# Editing an antibody Fv against a contact-dependent growth inhibition immunity protein

The target, a contact-dependent growth inhibition system immunity protein from an unclassified Jatrophihabitans (possibly one domain of it): MKDFKALENLLAGYLHEDWRDEYESAWSAIRDFALSEPTHAPALGAEVHDLLERFSDEDDAVVAQFLTSDLGLGYAAEADGWGSYREWLLAVADQVDELLRGQPPEPPDRPRSGSAQV

The starting Fv, numbered sequentially along each chain, with residues marked VH or VL to distinguish them from the target's: VH: EVQLVQSGPEVKKPGASIKVSCRASGYTFKRDYITWVRQAPGQGLEWMGWILLESGNTNSAQKFQGRVTMTTDTSTSTAYMEVRSLRSDDTAVYYCARSRRVMIEPKGMEYWGQGTLVTVSS VL: DIVMTQSPLSLPVTLGQPASISCRSSRGLYDFAGITGLNWFQQRPGQSPRRLIHNASKRDSGVPDRFSGSGSRTDFTLKISRVEAEDVGVYYCMQDFQPSITFGQGTKVEIK

Folding the sequences together gives this model.
Amino acid sequence: MKDFKALENLLAGYLHEDWRDEYESAWSAIRDFALSEPTHAPALGAEVHDLLERFSDEDDAVVAQFLTSDLGLGYAAEADGWGSYREWLLAVADQVDELLRGQPPEPPDRPRSGSAQV
Amino acid sequence: EVQLVQSGPEVKKPGASIKVSCRASGYTFKRDYITWVRQAPGQGLEWMGWILLESGNTNSAQKFQGRVTMTTDTSTSTAYMEVRSLRSDDTAVYYCARSRRVMIEPKGMEYWGQGTLVTVSS
Amino acid sequence: DIVMTQSPLSLPVTLGQPASISCRSSRGLYDFAGITGLNWFQQRPGQSPRRLIHNASKRDSGVPDRFSGSGSRTDFTLKISRVEAEDVGVYYCMQDFQPSITFGQGTKVEIK
């Protein structure tokens, strides 16, 4: 699928089926993507919004199946307590955009499972 | 033990180019990256850019875009940094530095090369 | 780019006394993964820089415990509990929180 190159780079490249071999948490993998992919990372937010628009009338299970089967996702968002893959994707897009912004408006106030804290 | 060995000092004329090498030993390339930093005489450290060793992805400071090219040769574990159109204010010690990838924490510039003095003069 | 501002730029110290160096960033260094990306380097005269502290407060292996880092968000501090003669040099803070890396101006520590 040519429309989601940045998202596929993140999912298949960083959150692939063996991602736990490299990363302590999904957030650490997403951070590595944001820092390592100067071409793809800035495009992620638009791709997430495009994907969610295309699947606006579908059950979350259809979104999850597309992410895993077409884009190579090996991460299970429900195992980390996310209510949906839509919610997870929006959170990912927001955090990558905020990380890359020169002056963030405010720190995130929603904790995530697997976040690296002392 | 990780070691970064850089090419020797060079004297160049304005308008020339310089290619500094940085050979790594003691580890394998994965998601590690080489960062290039320079230091003009009596001045502080200035970031030039970095290159991911496996993918070849690069990022460079705006002031060097268009004049600096970073590359790698994975068969020799060597990174290169080329500065074109040298000026006298490019006189500096050029350092390579790298992170050894340790799971989840950023470990930028954990290991440093010995530095390469480049003198640009008429 | 994130601007890193150090103070003081020159720090004369007495052997055996504490020293403190401040570093301030132009934006908060905190993210969703709990990473700060604030580092401290020492450069002794005529030598390559050496990292002392990573992620604001984590001492690198082989760094004496008289060095400590603290702080969060925009305000960070490097402390030397008892200055020794070998601590002479220039100290830099650096952020690798974002893809574009920046250093502070440096703080020259010398024995008075």

Every structure and every effect on binding here is a computational prediction, not a measurement.

## Candidate 1

The edits are VH p.Tyr33His, p.Thr58Gln and p.Ile104Lys. VH Tyr33 has no steady contact, VH Thr58 grazes target Pro38, and VH Ile104 packs against target Glu24.

The model says these edits strengthen the interface, and all are kept. VH His33 hydrogen-bonds to target Ser36, while VH Gln58 still only grazes Pro38. VH Lys104 lies along target Glu22, Tyr23 and Glu24, bonding to the backbone of Arg20 and Glu22. Lysine plausibly suits this acidic stretch, but its contribution is not isolated.

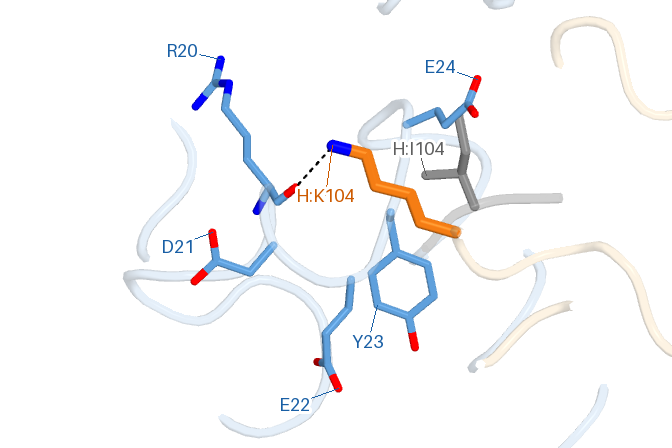
VH p.Ile104Lys beside target Arg20 to Glu24, with the old side chain gray, the new one orange and target residues blue. Each close-up shows one of several predicted models, with close polar atoms joined by dashes; the text goes by what most predictions agree on, which may be fewer bonds.

## Candidate 2

The edits are VH p.Val102Ser, VH p.Met103Gly and VL p.Ser100Thr. In CDR-H3, VH Val102 packs against target Arg31 and Asp32, and VH Met103 against Glu22 and Tyr23. VL Ser100 has no steady contact.

Next to the best design so far, this variant is predicted to bind better, and its edits carry forward. VH Ser102 rests on target Tyr23, and VH Gly103 forms a backbone-to-backbone hydrogen bond with Glu22. VL Thr100 makes no steady contact. Smaller residues may let CDR-H3 settle closer, although VH Lys104 loses some contacts.

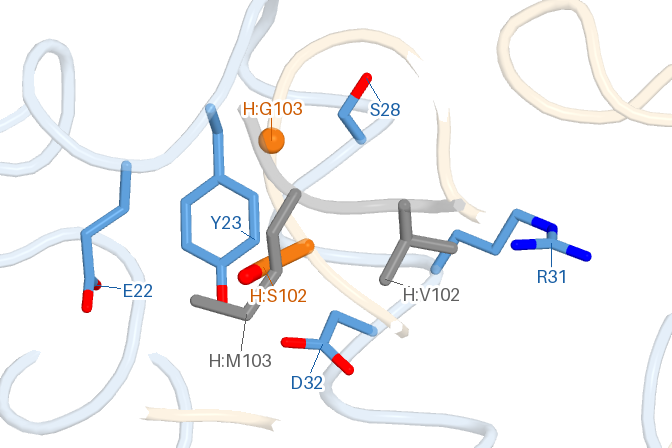
VH p.Val102Ser and p.Met103Gly with target Glu22, Tyr23, Arg31 and Asp32.

## Candidate 3

The edit is VH p.Asn57Lys, in CDR-H2. The asparagine hydrogen-bonds to target Glu37 and the backbone of Ser36.

The computed verdict is a severely impaired binder, and the edit is dropped. The model cannot place this variant reliably. Although lysine complements glutamate in charge, it probably cannot reproduce the short amide's bonding geometry.

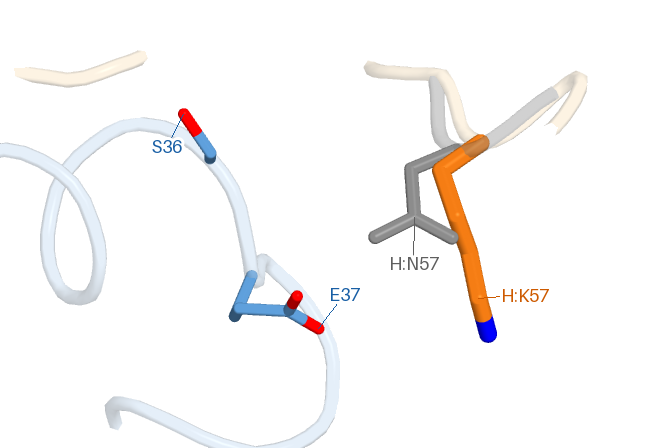
VH p.Asn57Lys beside target Ser36 and Glu37.

## Candidate 4

The edits are VH p.His33Arg, VL p.Asp31Leu and VL p.Gln98Tyr. VH His33 bonds to target Ser36, VL Asp31 currently has no steady contact, and VL Gln98 bonds to the backbone of target Leu99 and Arg101.

The predicted outcome for target engagement is a large loss, so none is kept. The pose shifts: VH Arg33 merely brushes target Leu35, VL Tyr98 bonds to Gly102 instead, and VL Leu31 finds no partner. Losing the original hydrogen bonds is a likely cost.

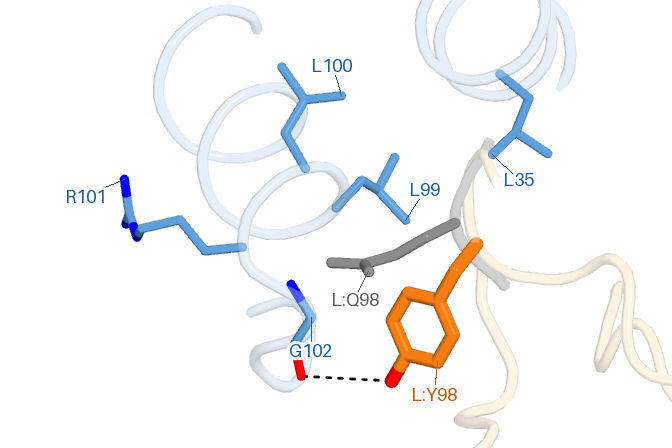
VL p.Gln98Tyr with target Leu99, Arg101 and Gly102.

## Candidate 5

The edit is VL p.Ile101His, at a CDR-L3 position with no steady target contact.

The model says this edit strengthens the interface, and it is kept. The histidine makes no steady contact either, but the pose shifts so that VL Pro99 packs against target Gln103 and VL Thr100 hydrogen-bonds to it. The benefit seems indirect, perhaps through the loop's shape.

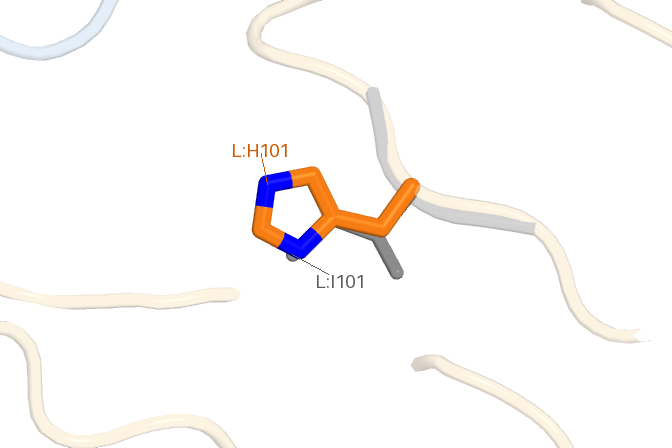
VL p.Ile101His, with no target residue near enough to be drawn.

## Candidate 6

VH p.Gln58Thr, VH p.Gly103Met and VL p.Thr100Ser restore starting residues. VH Gln58 grazes target Pro38, VH Gly103 bonds to the Glu22 backbone, and VL Thr100 bonds to Gln103.

Against the best design so far, predicted binding is much worse, and the reversions are discarded. In a shifted pose, VH Thr58 still grazes target Pro38, VH Met103 packs against Tyr23 without the backbone bond, and VL Ser100 loses Gln103. Either lost link could explain the decline.

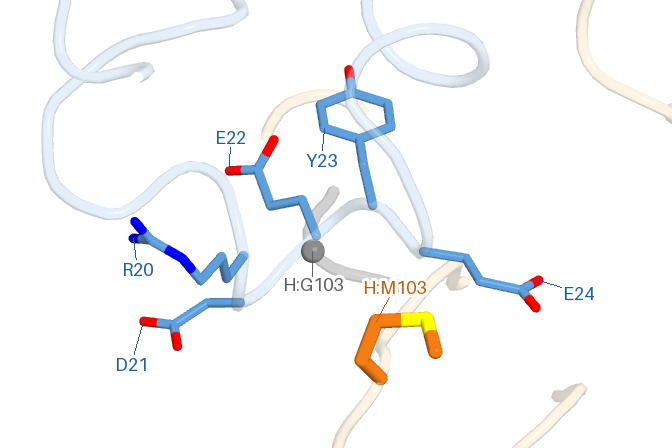
VH p.Gly103Met near target Glu22 and Tyr23.

## Candidate 7

The edit is VH p.Gly103Glu alone, replacing the glycine that pairs with the backbone of target Glu22.

The verdict from the model is a greatly impaired binder, so glycine stays. The glutamate keeps that bond and adds contacts with target Tyr23, Glu24 and Ser28. However, the pose moves, and VL Arg27 loses target Glu98. As perhaps with methionine, a long side chain may displace the Fv, and this one also brings negative charge to an acidic patch. Extra local contacts need not improve the whole interface.

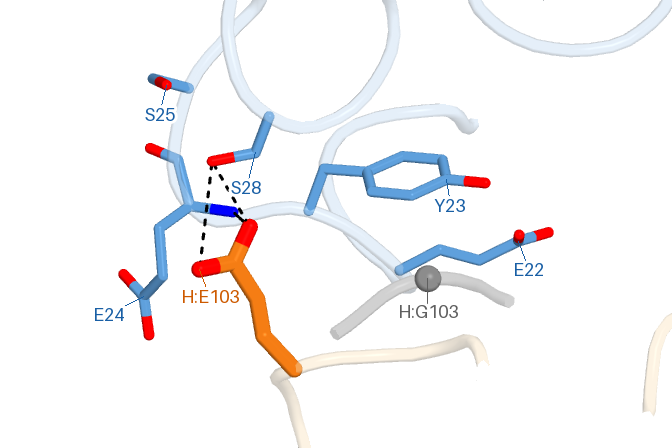
VH p.Gly103Glu with target Glu22, Tyr23, Glu24 and Ser28.

## Candidate 8

The edits are VH p.Arg31Asn, VL p.Arg27Ser and VL p.Phe32Thr. VH Arg31 forms a salt bridge with target Glu22 and contacts Gly13, Tyr14 and Tyr23. VL Arg27 pairs with target Glu98. VL Phe32 packs against target Trp27, Ile30, Arg31, Gln95 and Leu99.

The modelled result is a large loss of engagement, with no trustworthy pose, and the edits are dropped. Short polar residues probably cannot replace the salt bridges and aromatic packing, though the individual costs are unknown.

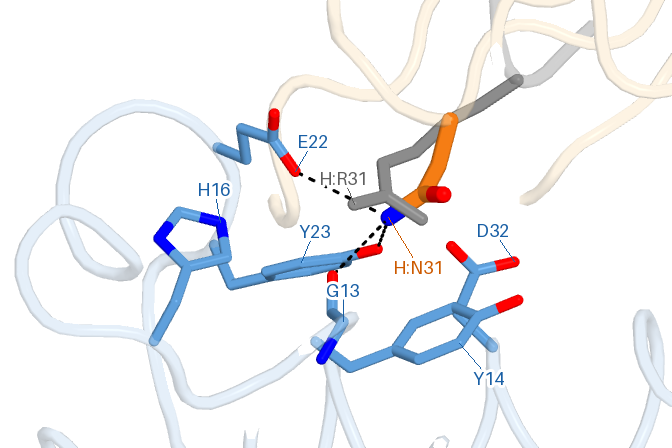
VH p.Arg31Asn with target Gly13, Tyr14, Glu22 and Tyr23.

## Candidate 9

The edits are VL p.Phe32Tyr, p.Pro99Leu and p.Thr100Phe. VL Phe32 sits between target helices at Trp27 and Leu99. VL Pro99 packs against target Leu35, Leu100 and Gln103, and VL Thr100 bonds to Gln103.

The model says these edits greatly weaken the interface, and none is kept. No reliable pose emerges. Each replacement is larger, so crowding is plausible, and losing proline may also loosen CDR-L3.

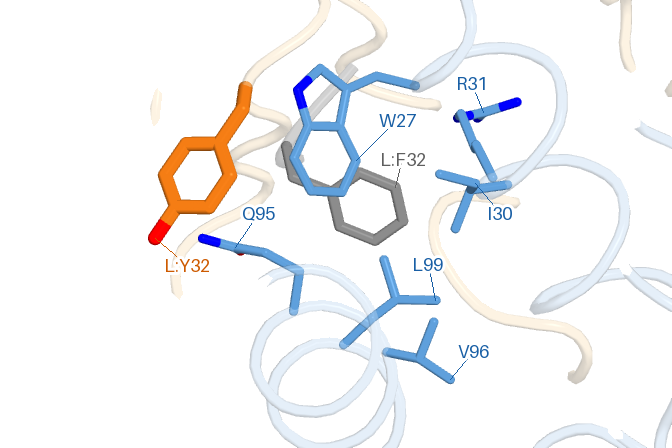
VL p.Phe32Tyr among target Trp27, Ile30, Arg31, Gln95 and Leu99.

## Candidate 10

The edits are VH p.Trp50Gln, VL p.Asp96Phe and VL p.Gln98Thr. VH Trp50 packs against target Ser36 and Pro38. VL Asp96 skims target Arg31 and Leu35, while VL Gln98 bonds to the Leu99 and Arg101 backbone.

Compared with the best design so far, this variant is expected to bind far worse and is set aside. Its placement is uncertain. Glutamine lacks tryptophan's broad face, and threonine may be too short to reach the target backbone.

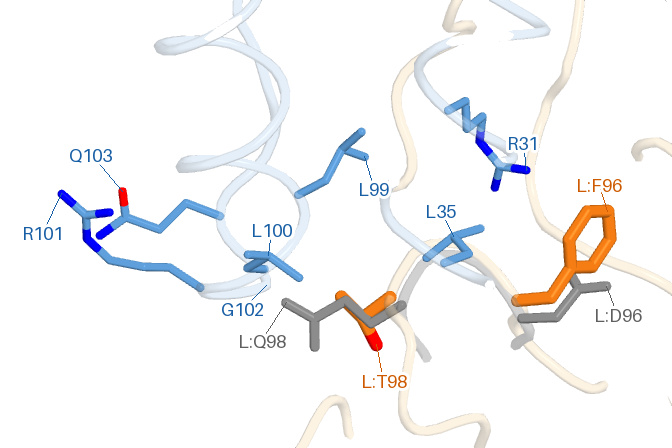
VL p.Gln98Thr and p.Asp96Phe near target Arg31, Leu35, Leu99 and Arg101.

## Candidate 11

The edits are VH p.Leu52Ser, VH p.Gln58Val and VL p.Asp31Gln. VH Leu52 and VH Gln58 lightly touch target Ser36 and Pro38, respectively. In the current pose, VL Asp31 forms a salt bridge with target Arg31.

The computed verdict is a much poorer binder, and the edits are discarded. The pose shifts, leaving VH Ser52 without a steady contact, VH Val58 grazing target Pro38 and VL Gln31 grazing Pro105. The lost charge pair is a likely contributor.

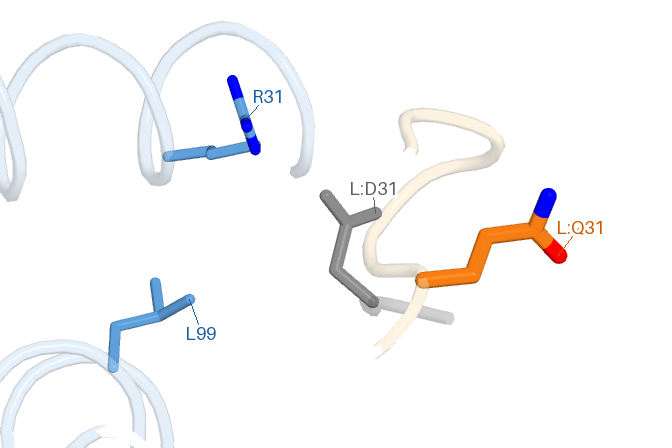
VL p.Asp31Gln near target Arg31 and Leu99.

## Candidate 12

The edit is VL p.Asp31Lys alone, replacing the acidic partner of target Arg31.

The predicted effect on engagement is a large loss, so aspartate stays. The lysine finds no steady partner, the pose shifts, and VL Arg27 loses target Glu98. Like leucine and glutamine, lysine removes a negative charge that probably helps position CDR-L1, and it may also repel the target's arginine.

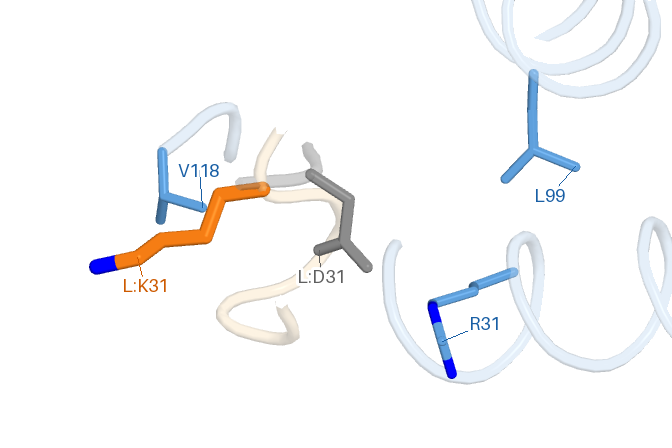
VL p.Asp31Lys near target Arg31 and Leu99.

## Candidate 13

The edits are VH p.Asn59Ser, VH p.Arg101Asn and VL p.Arg27Ile. VH Asn59 brushes target Glu106. VH Arg101 and VL Arg27 form salt bridges with target Asp32 and Glu98, respectively.

The model says these edits sharply weaken the interface, and they are dropped. In the altered pose, VH Ser59 has no steady contact, VH Asn101 only grazes target Asp32, and VL Ile27 packs against Gly102. These acidic target sites appear to favor long, positive partners.

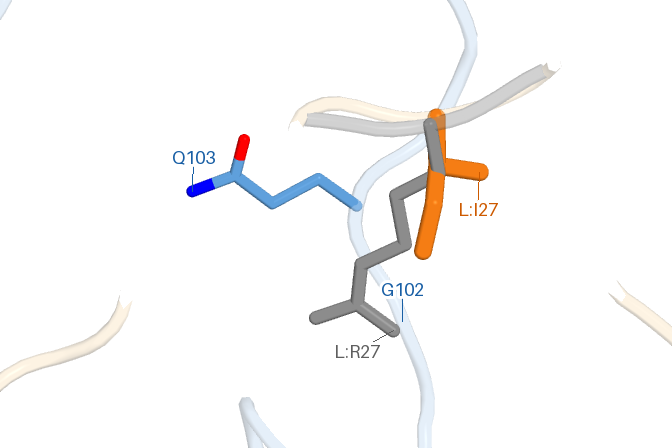
VL p.Arg27Ile beside target Gly102 and Gln103.

## Candidate 14

The edits are VL p.Ile35Phe, p.Phe97Tyr and p.Gln98Val. VL Ile35 packs against target Arg31 and VL Phe97 against Leu99, while VL Gln98 bonds to the Leu99 and Arg101 backbone.

Next to the best design so far, modelled binding is far worse, and none is kept. VL Phe35 still meets target Arg31, and VL Tyr97 bonds to it through its own backbone. VL Val98 makes only glancing contacts, and the shifted pose breaks the salt bridges of VL Arg27 and VL Asp31. Removing the glutamine's amide may contribute.

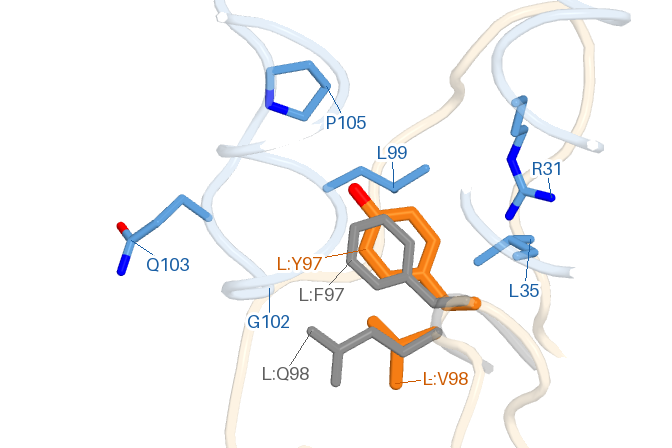
VL p.Gln98Val and p.Phe97Tyr with target Arg31, Leu35, Leu99 and Gly102.

## Candidate 15

The edit is VH p.Ser102Ala. The serine now only brushes target Glu22.

The predicted verdict is a roughly equivalent binder, and the best design so far is unchanged. Alanine lightly touches target Tyr23, suggesting that the serine hydroxyl adds little.

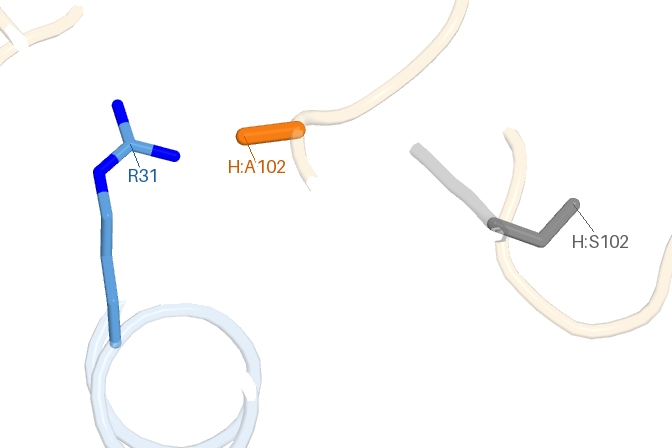
VH p.Ser102Ala near target Arg31.

## Candidate 16

The edit is VL p.Phe32Leu alone. The ring packs against target Trp27, Ile30, Arg31, Gln95 and Leu99.

The computed outcome is a large loss of engagement, so phenylalanine stays. The pose shifts, and leucine retains only target Trp27 and Gln95. Hydrophobicity alone seems insufficient, as the site appears to need the ring's size and shape.

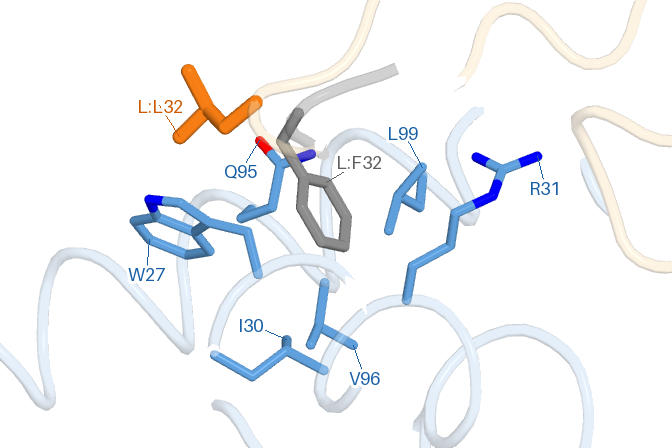
VL p.Phe32Leu among target Trp27, Ile30, Arg31, Gln95 and Leu99.

## Candidate 17

The edits are VH p.Pro106Asp, VL p.Phe32His and VL p.Gln98Ser. VH Pro106 skims target Arg31, VL Phe32 occupies the Trp27 and Leu99 site, and VL Gln98 bonds to the Leu99 and Arg101 backbone.

The model says these edits greatly weaken the interface, and they are discarded. The pose shifts, with VH Asp106 out of steady contact and VL Ser98 only grazing target Leu35. VL His32 bonds to target Gln95 but loses Ile30, Arg31 and Leu99. A smaller, polar ring probably fills this site poorly.

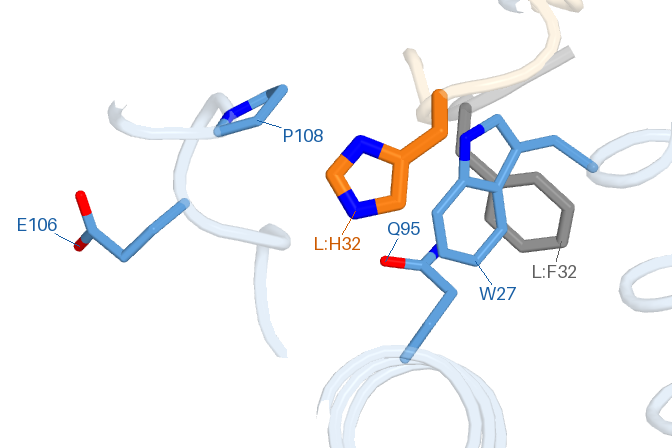
VL p.Phe32His with target Trp27, Gln95 and Pro108.

## The final design and what the target favors

Candidate 5 is the best overall, with a confidently modelled interface and far better predicted binding than the start. It carries VH p.Tyr33His, p.Thr58Gln, p.Val102Ser, p.Met103Gly and p.Ile104Lys, plus VL p.Ser100Thr and p.Ile101His.

Its sequences are: VH: EVQLVQSGPEVKKPGASIKVSCRASGYTFKRDHITWVRQAPGQGLEWMGWILLESGNQNSAQKFQGRVTMTTDTSTSTAYMEVRSLRSDDTAVYYCARSRRSGKEPKGMEYWGQGTLVTVSS VL: DIVMTQSPLSLPVTLGQPASISCRSSRGLYDFAGITGLNWFQQRPGQSPRRLIHNASKRDSGVPDRFSGSGSRTDFTLKISRVEAEDVGVYYCMQDFQPTHTFGQGTKVEIK

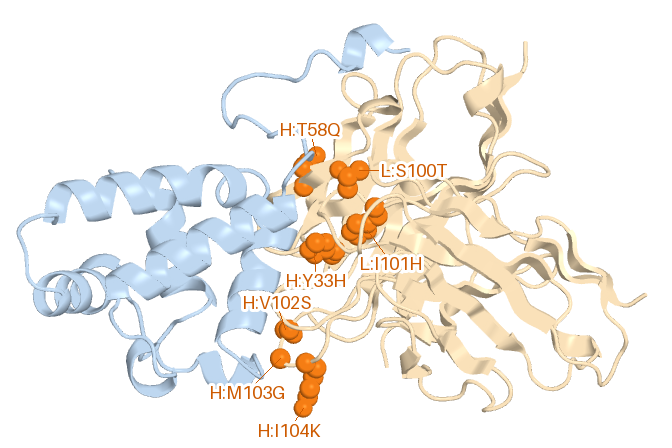
The final complex, with the target pale blue, the binder pale orange and side chains that differ from the start as orange spheres.

Single edits give the clearest guidance. The predictions favor phenylalanine at VL 32 against the target's Trp27 and Leu99 helices, aspartate at VL 31 opposite target Arg31, and asparagine at VH 57 for target Ser36 and Glu37. They also favor glycine at VH 103 beside target Glu22 and, apparently indirectly, histidine at VL 101. Serine or alanine serves at VH 102.

Grouped edits give less certain support for arginines at VH 31, VH 101 and VL 27, facing target Glu22, Asp32 and Glu98. The same holds for VH His33 and VH Trp50 around target Ser36, and for VL Gln98, VL Pro99 and VL Thr100 along target Leu99 to Gln103.

The predictions argue against removing these charge pairs, replacing the VL Phe32 ring or the amides at VH 57 and VL 98, and putting a long side chain at VH 103. A new local contact is seldom predicted to help when it costs established contacts elsewhere.